Side-chain replacements in a nanobody directed at a chalcid wasp acylphosphatase

Target, acylphosphatase from Chalcidoidea: MASDDPLAHEPLVSVEFEVYGKVQGCSFTKYVRELCQRLGIVGWVKNSKTGTIVGKMQGPQALIDQMAQWLSTVGSPESEIHHCEFKDLCTVTKPGYKGFAVRF

Starting binder, a 125-residue nanobody: QVQLQESGGGLVQAGGSLRLSCAASGRTFNITRQGWFRKAPGKEREFVAAITLRDGSTYYADSVKGRFAFSRDNAKNTVYLQMNSLKPEDTAVYYCVAKEVRYKSSSSLSIYIYWGQGTQVTVSS

Co-folded model of the target and the binder:
Amino acid sequence: MASDDPLAHEPLVSVEFEVYGKVQGCSFTKYVRELCQRLGIVGWVKNSKTGTIVGKMQGPQALIDQMAQWLSTVGSPESEIHHCEFKDLCTVTKPGYKGFAVRF
Amino acid sequence: QVQLQESGGGLVQAGGSLRLSCAASGRTFNITRQGWFRKAPGKEREFVAAITLRDGSTYYADSVKGRFAFSRDNAKNTVYLQMNSLKPEDTAVYYCVAKEVRYKSSSSLSIYIYWGQGTQVTVSS
């Protein structure tokens, strides 16, 4: 368990996200996967049928905050982010995913 | 809705200075951050500087630290970027950005990003 590891004392955070804007067709999901994998954030991301980017991410609070900042402000090259929704924010005792993947 | 209007761009010789302004209007009550990004031809859009309005903390890209200074006039909902010791590589369209956070519940929130139209800064060598 993460709580039994003295080096893993930050709480694990879980959150769902949806990114609105001109965000499909610009490799957004690839950038999300690569950044999350580099940061050690687990979960998934996909292009939704309504033109948004949707996903779920889990990791230490500081890294989730960093990724949320990127999702809401920077995004992939050529993207134009209008707004981002975050829901079901909570802490978890262990990761629900083994890595970070693009879903279809 | 929030509208952002940049001004103060122009042509300047290397080593010179410019001051950018960004006025925010509309429903500005929930704005939590304001800042600047820039886009040069053939390069990805790049973060320049930002201020967190609650505590006044400022953040700068490494490429501009020590040369650019951020300030804000709360009464006018206006942020400024003083750009000193300008270099040709600072040439770009500079965009004002504002971030709004709306809390829906203890576990849900929305983040809105507003962009200005951009102002051109050109630094000649």

The site comprises a helical stretch of the target from Ala68 to Val74, the strand from Ile81 to Lys87, the loop residues Pro77, Asp88 and Leu89, and Tyr31 on another helix. Residues are numbered sequentially along each chain, not by an antibody scheme. However plausible they look, all structures and binding effects described here are computed, not measured.

Every replacement is in the binder. Each mutant is built from and compared with the incumbent, the best design up to that point. The first incumbent is the starting nanobody, which has no reliably predicted position on the target.

(1) Carrying Ile111→Leu, the binder is predicted to form a weaker interaction with the target than the incumbent does. This CDR3 replacement keeps the size and hydrophobicity of the side chain but moves its branch point away from the backbone. Neither design docks convincingly, so no contact accounts for the difference. Ile111 stays.

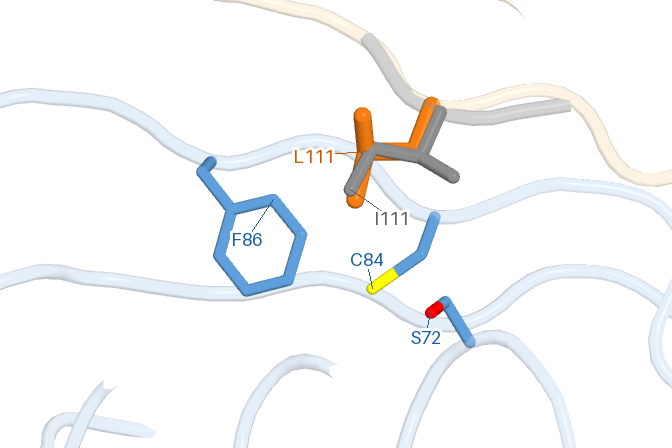
Ile111→Leu beside target Ser72, Cys84 and Phe86, with the old side chain in gray, the new one in orange and the target's residues in blue. Dashes in these pictures mark polar contacts in a single prediction; the text follows the consensus of the predictions, so the two can differ.

(2) The binder is changed by Leu109→Tyr. What follows for predicted binding is a large enhancement. A defined complex now appears, in which this CDR3 tyrosine lies against target Phe86 and the two residues share a backbone hydrogen bond. Such bonds are typical of a loop pairing with the edge of a strand. Leucine has the same backbone groups, so the likely advantage is the aromatic ring, whose broad face may hold the loop in register. The mutant becomes the incumbent.

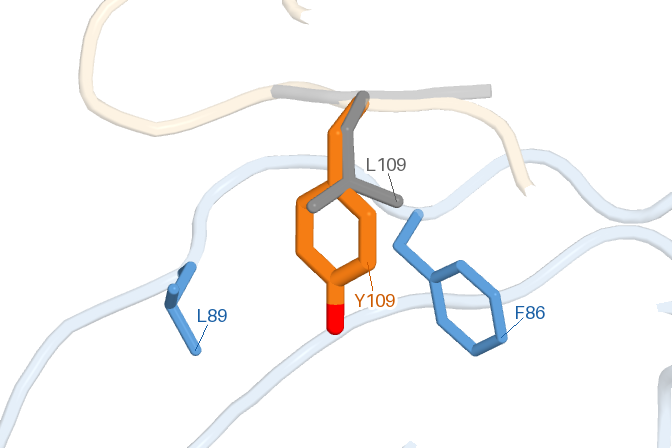
Leu109→Tyr with target Phe86 and Leu89.

(3) If Ser107→Thr is made, the binder is expected to bind the target about equally well. Either residue at this CDR3 position rests against target Asp88 and Leu89 and hydrogen-bonds to them, backbone to backbone. These bonds do not involve the side chain, which may be why an extra methyl group changes little. The incumbent is retained.

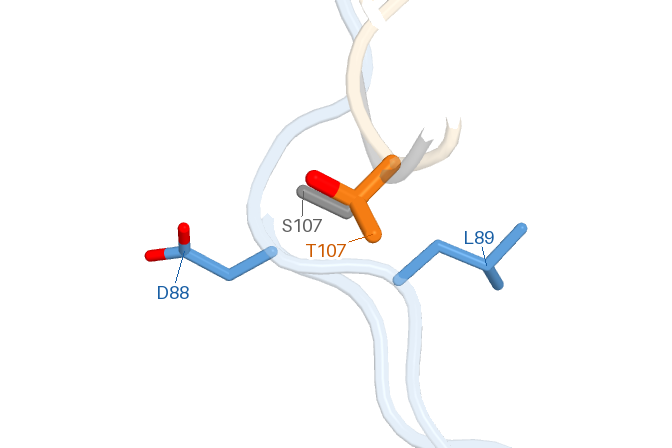
Ser107→Thr with target Asp88 and Leu89.

(4) In silico, Ile113→Pro should lower affinity for the target sharply. Ile113, in CDR3, sits against Ser72 of the target helix, whereas the proline mutant has no dependable binding position. Proline restricts the backbone and lacks an amide hydrogen, and the loop in this sequence background may be unable to accommodate that. The replacement is not kept.

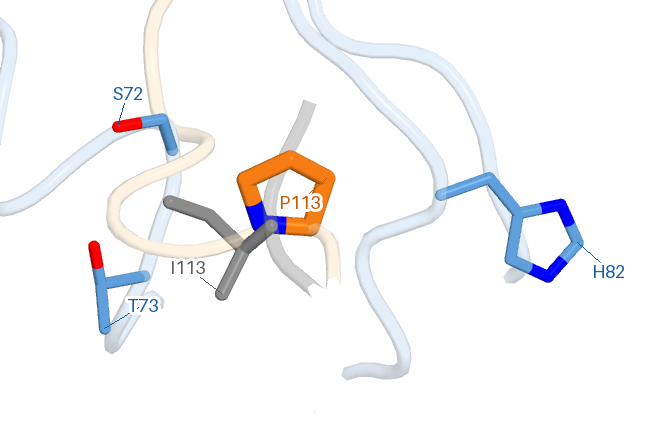
Ile113→Pro, overlaid on the earlier design's pose, with target Ser72, Thr73 and His82.

(5) With Arg54→Ser + Lys99→Leu + Ser107→Thr + Ile113→Pro, the binder is expected to bind much more tightly. Position 54, in CDR2, makes no lasting contact as either residue, and Thr107 keeps the serine's contacts with target Asp88 and Leu89. In CDR3, Lys99 gives up a hydrogen bond to target Gln69, and the leucine instead lies against target Thr73. Pro113 only grazes target Ser72, Thr73 and Ile81 to His83. Elsewhere, binder Arg33 now touches and hydrogen-bonds to Gln69, and framework Phe37 reaches target Val74.

Alone, Thr107 is neutral and Pro113 is harmful, so the effect of the proline evidently depends on its companions. One reading is that an uncharged residue at 99 lets the binder settle against the helix while Arg33 takes over Gln69, but no mutant isolates this. All four replacements pass into the new incumbent.

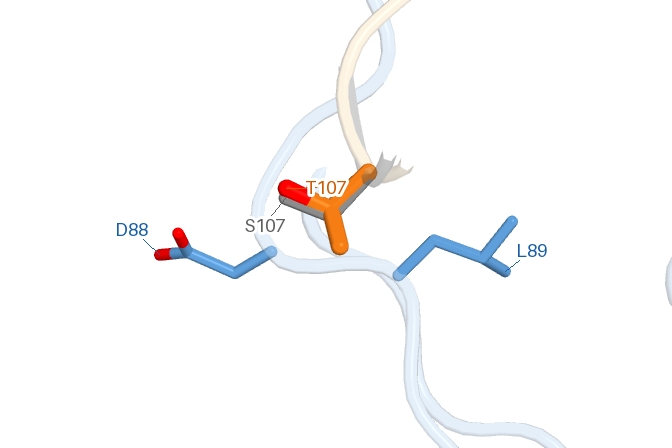
Ser107→Thr, one of the replacements in this mutant, with target Asp88 and Leu89.

(6) In the Arg33→His + Tyr109→Val variant, the modelled interaction with the target is greatly weakened. In the incumbent, Arg33 of CDR1 forms a salt bridge with target Asp65 besides engaging Gln69, and Tyr109 holds target Phe86. Neither new residue keeps a stable contact. The binder shifts, and the contacts of its Glu44 with target Pro77 and its Leu99 with target Thr73 also disappear. Histidine is shorter than arginine and mostly uncharged, and valine lacks the aromatic face, so either could be responsible. The incumbent stands.

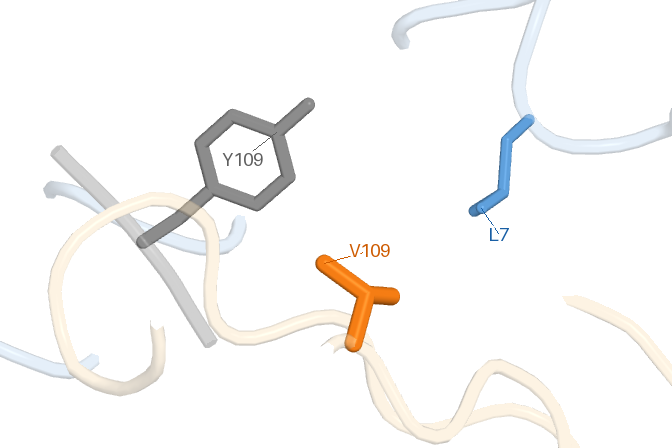
Tyr109→Val, with the old binder overlaid on the new pose, near target Leu7.

(7) Carrying Ser110→Asp, the binder is predicted to form a far weaker interaction than the incumbent does. Ser110, in CDR3, brushes target His83, Cys84 and Glu85, and with aspartate the binder no longer docks reliably. A negative charge next to Glu85 would be repelled, and aspartate is also a poor strand former. Either could upset the pairing with the target strand. Ser110 stays.

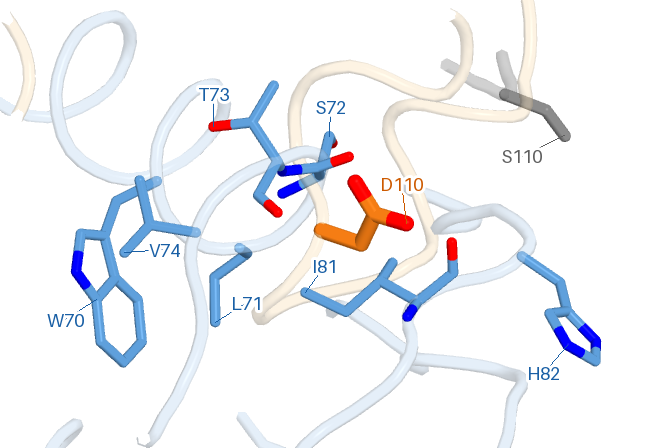
Ser110→Asp, overlaid on the earlier design's pose, with target Trp70 to Val74, Ile81 and His82.

(8) The binder is changed by Thr58→Ile. The computed result is essentially no net effect on binding. Neither side chain at this CDR2 position engages the target consistently, so the added hydrophobic surface appears to have no partner. The incumbent is unchanged.

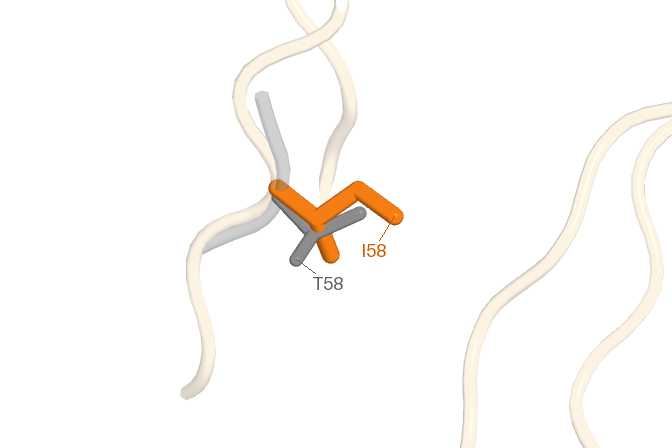
Thr58→Ile, with the old binder overlaid on the new pose and no target residue near enough to draw.

(9) If Phe29→Ser + Ser108→Thr is made, the binder is expected to bind the target better. Position 29, in CDR1, has no persistent contact before or after, and position 108, in CDR3, leans on target Lys87 in both designs. The contacts therefore do not explain the gain. Threonine favors an extended backbone and might steady the loop along the strand, but its effect cannot be separated from that of removing the phenylalanine. Both replacements are carried forward in the new incumbent.

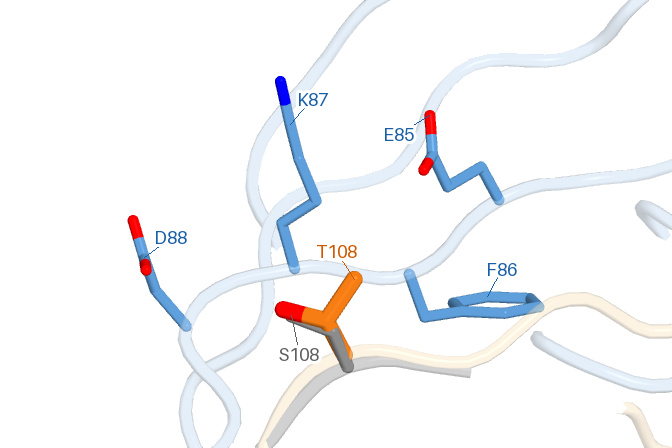
Ser108→Thr with target Glu85, Phe86, Lys87 and Asp88.

(10) In silico, Thr52→Asp should not appreciably alter affinity for the target. This CDR2 position stays out of regular contact with either residue. The contrast with Asp110 suggests that the cost of a new negative charge depends on where it lands, and that there is little cost away from the interface. The incumbent is retained.

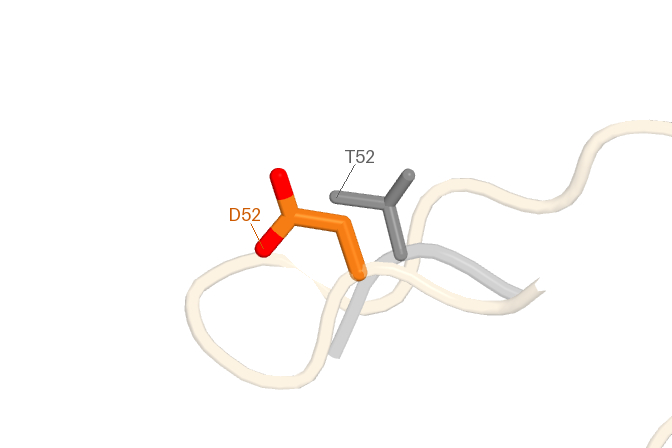
Thr52→Asp, with no target residue close enough to be shown.

(11) With Leu99→Phe + Ser106→Ala + Tyr109→Asp + Tyr112→Phe, the binder is expected to bind much less tightly. In the incumbent, Leu99 meets target Thr73, Ser106 skims Leu89, Tyr109 pairs with Phe86 and Tyr112 lies against His83. The mutant has no trustworthy placement in which to follow these CDR3 contacts. Tyr109→Asp is a natural suspect, since it puts a small charged group where a ring meets Phe86, but the other replacements may contribute. None is kept.

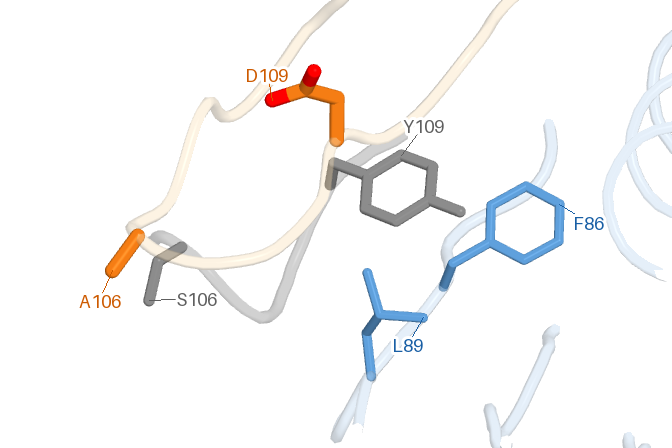
Tyr109→Asp and Ser106→Ala, overlaid on the earlier design's pose, with target Phe86 and Leu89.

(12) In the Thr108→Tyr + Tyr109→Thr + Tyr112→Leu + Pro113→Val variant, the predicted interaction is severely weakened. The original residues run along the target from Lys87 and Phe86 to His83 and the nearby helix, and without them no well-defined complex is found. Side chains on a strand point in alternating directions, so a tyrosine at 108 is unlikely to stand in for the one lost at 109. The ring facing His83 is also removed, and the damage cannot be assigned to one replacement. The incumbent stands.

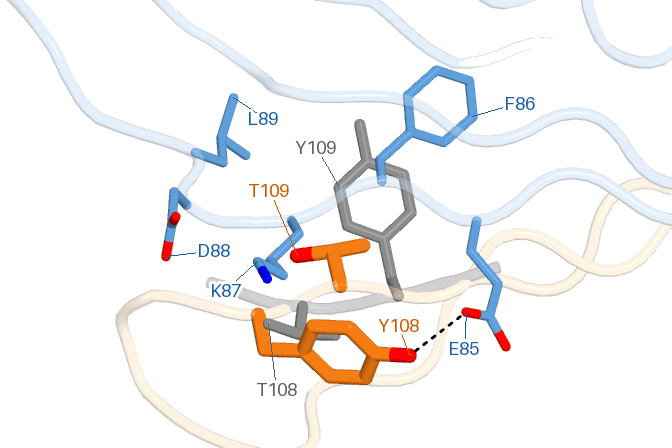
Thr108→Tyr and Tyr109→Thr with target Glu85 to Leu89.

(13) Carrying Pro113→Leu, the binder is predicted to form a far weaker interaction than the incumbent does. Where proline makes only glancing contacts, leucine presses against target Thr73 and forms a backbone hydrogen bond with target His82. Binder Arg45 also gains a hydrogen bond to the backbone of target Ser79, but framework Trp115 loses its contact with Thr73. The new contacts do not translate into a better design. Leucine may displace the tryptophan, or the proline may now be fixing a useful loop shape. Pro113 stays.

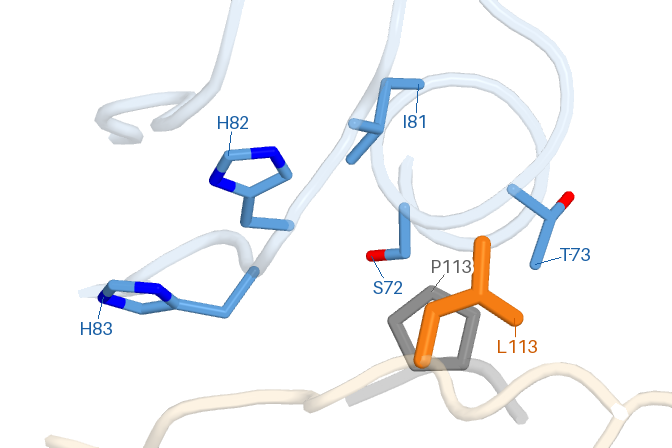
Pro113→Leu with target Ser72, Thr73, Ile81, His82 and His83.

(14) The binder is changed by Arg33→Tyr + Pro113→Gly. The modelled consequence for binding is impairment. Tyr33 still rests against target Gln69 but lacks the arginine's hydrogen bond to it, and binder Leu99 now touches Gln69 as well. Gly113 makes only faint contact with target Ser72 and His82. The loss could reflect the missing hydrogen bond, the greater flexibility of glycine, or both. Neither replacement is adopted.

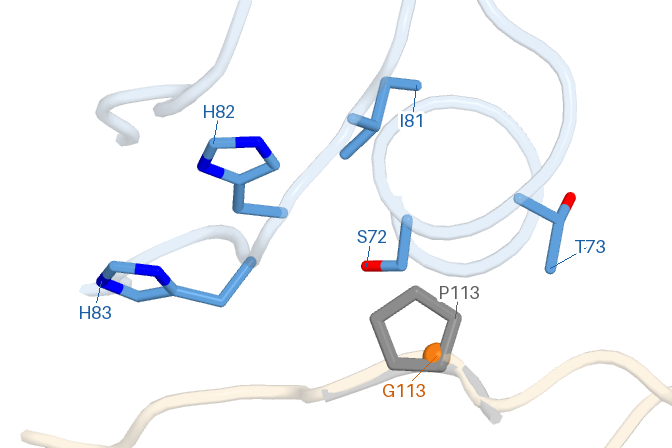
Pro113→Gly with target Ser72, Thr73, Ile81, His82 and His83.

(15) If Thr32→Asn + Thr58→Ile is made, the binder is expected to bind about equally well. Neither position holds a contact with the target before or after, in keeping with the neutral result for Ile58 alone. Although position 32 adjoins Arg33 in CDR1, it appears to tolerate this polar exchange. The incumbent is unchanged.

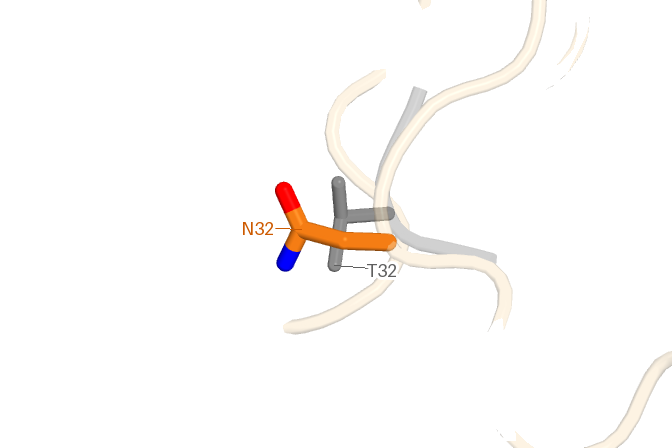
Thr32→Asn, with no target residue within drawing distance.

(16) In silico, Leu99→Tyr + Ser110→Arg should lower affinity for the target. Tyr99 keeps the contact with target Thr73 and also touches and hydrogen-bonds to Gln69. Arg110 lies along target His83 and Glu85, forming a salt bridge with the latter. These contacts look favorable and do not explain the decline. The larger side chains may compete with binder Arg33 and Lys104, which already engage Gln69 and Glu85 respectively. The incumbent is retained.

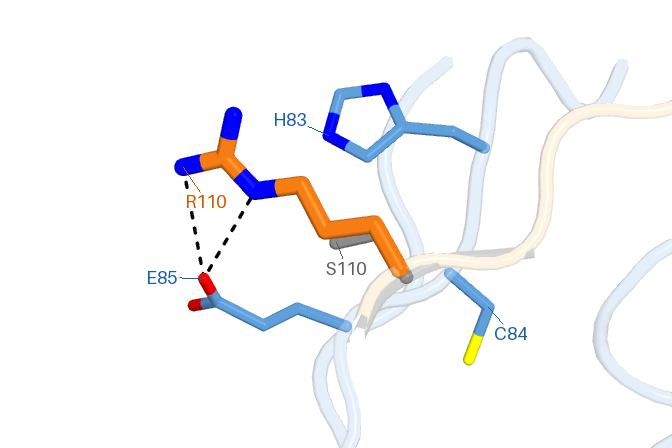
Ser110→Arg with target His83, Cys84 and Glu85.

The best design overall is mutant 9, which carries Phe29→Ser + Arg54→Ser + Lys99→Leu + Ser107→Thr + Ser108→Thr + Leu109→Tyr + Ile113→Pro. It is predicted to bind far better than the starting nanobody, through a confidently modelled interface.

Final sequence: QVQLQESGGGLVQAGGSLRLSCAASGRTSNITRQGWFRKAPGKEREFVAAITLSDGSTYYADSVKGRFAFSRDNAKNTVYLQMNSLKPEDTAVYYCVALEVRYKSSTTYSIYPYWGQGTQVTVSS

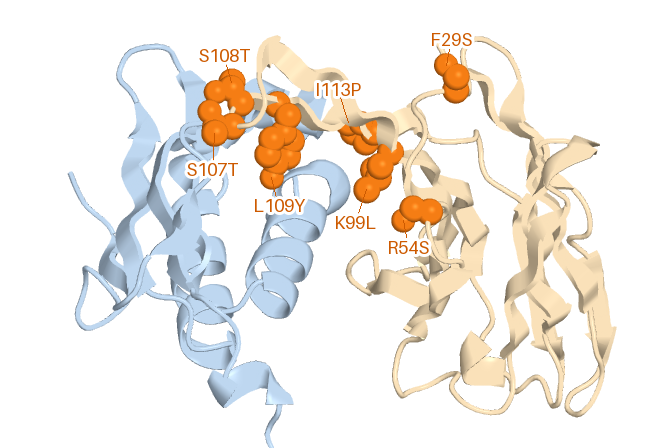
The final complex, with the target in pale blue, the binder in pale orange and the side chains that differ from the start as orange spheres.

The predictions favor a binder whose CDR3 runs along the target strand, with backbone hydrogen bonds from Thr107 to Asp88 and Leu89, from Tyr109 to Phe86, and from Ile111 to Cys84. The best-supported side-chain preference is for the aromatic tyrosine at binder position 109, against target Phe86. Serine or threonine suits 107, and small polar residues serve at 108 and 110. Binder Ile111 supplies hydrophobic contact with target Ser72 and Phe86, Tyr112 sets a ring against His83, and Lys104 pairs its positive charge with Glu85.

On the helical side, the favored design has a long hydrogen-bond donor, Arg33, at target Gln69, and nonpolar surface from Leu99, Trp115 and Phe37 against target Thr73 and Val74. Framework Glu44 hydrogen-bonds to target Tyr31 and touches Pro77. Proline is preferred at binder position 113, but only after the accompanying replacements of mutant 5. Binder positions 32, 52 and 58 are indifferent to the replacements tried.

The predictions argue against removing the ring at 109, placing an acid at 110 beside target Glu85, and enlarging side chains at 99, 110 or 113 merely to add contacts, although several of these changes are tested only in combination.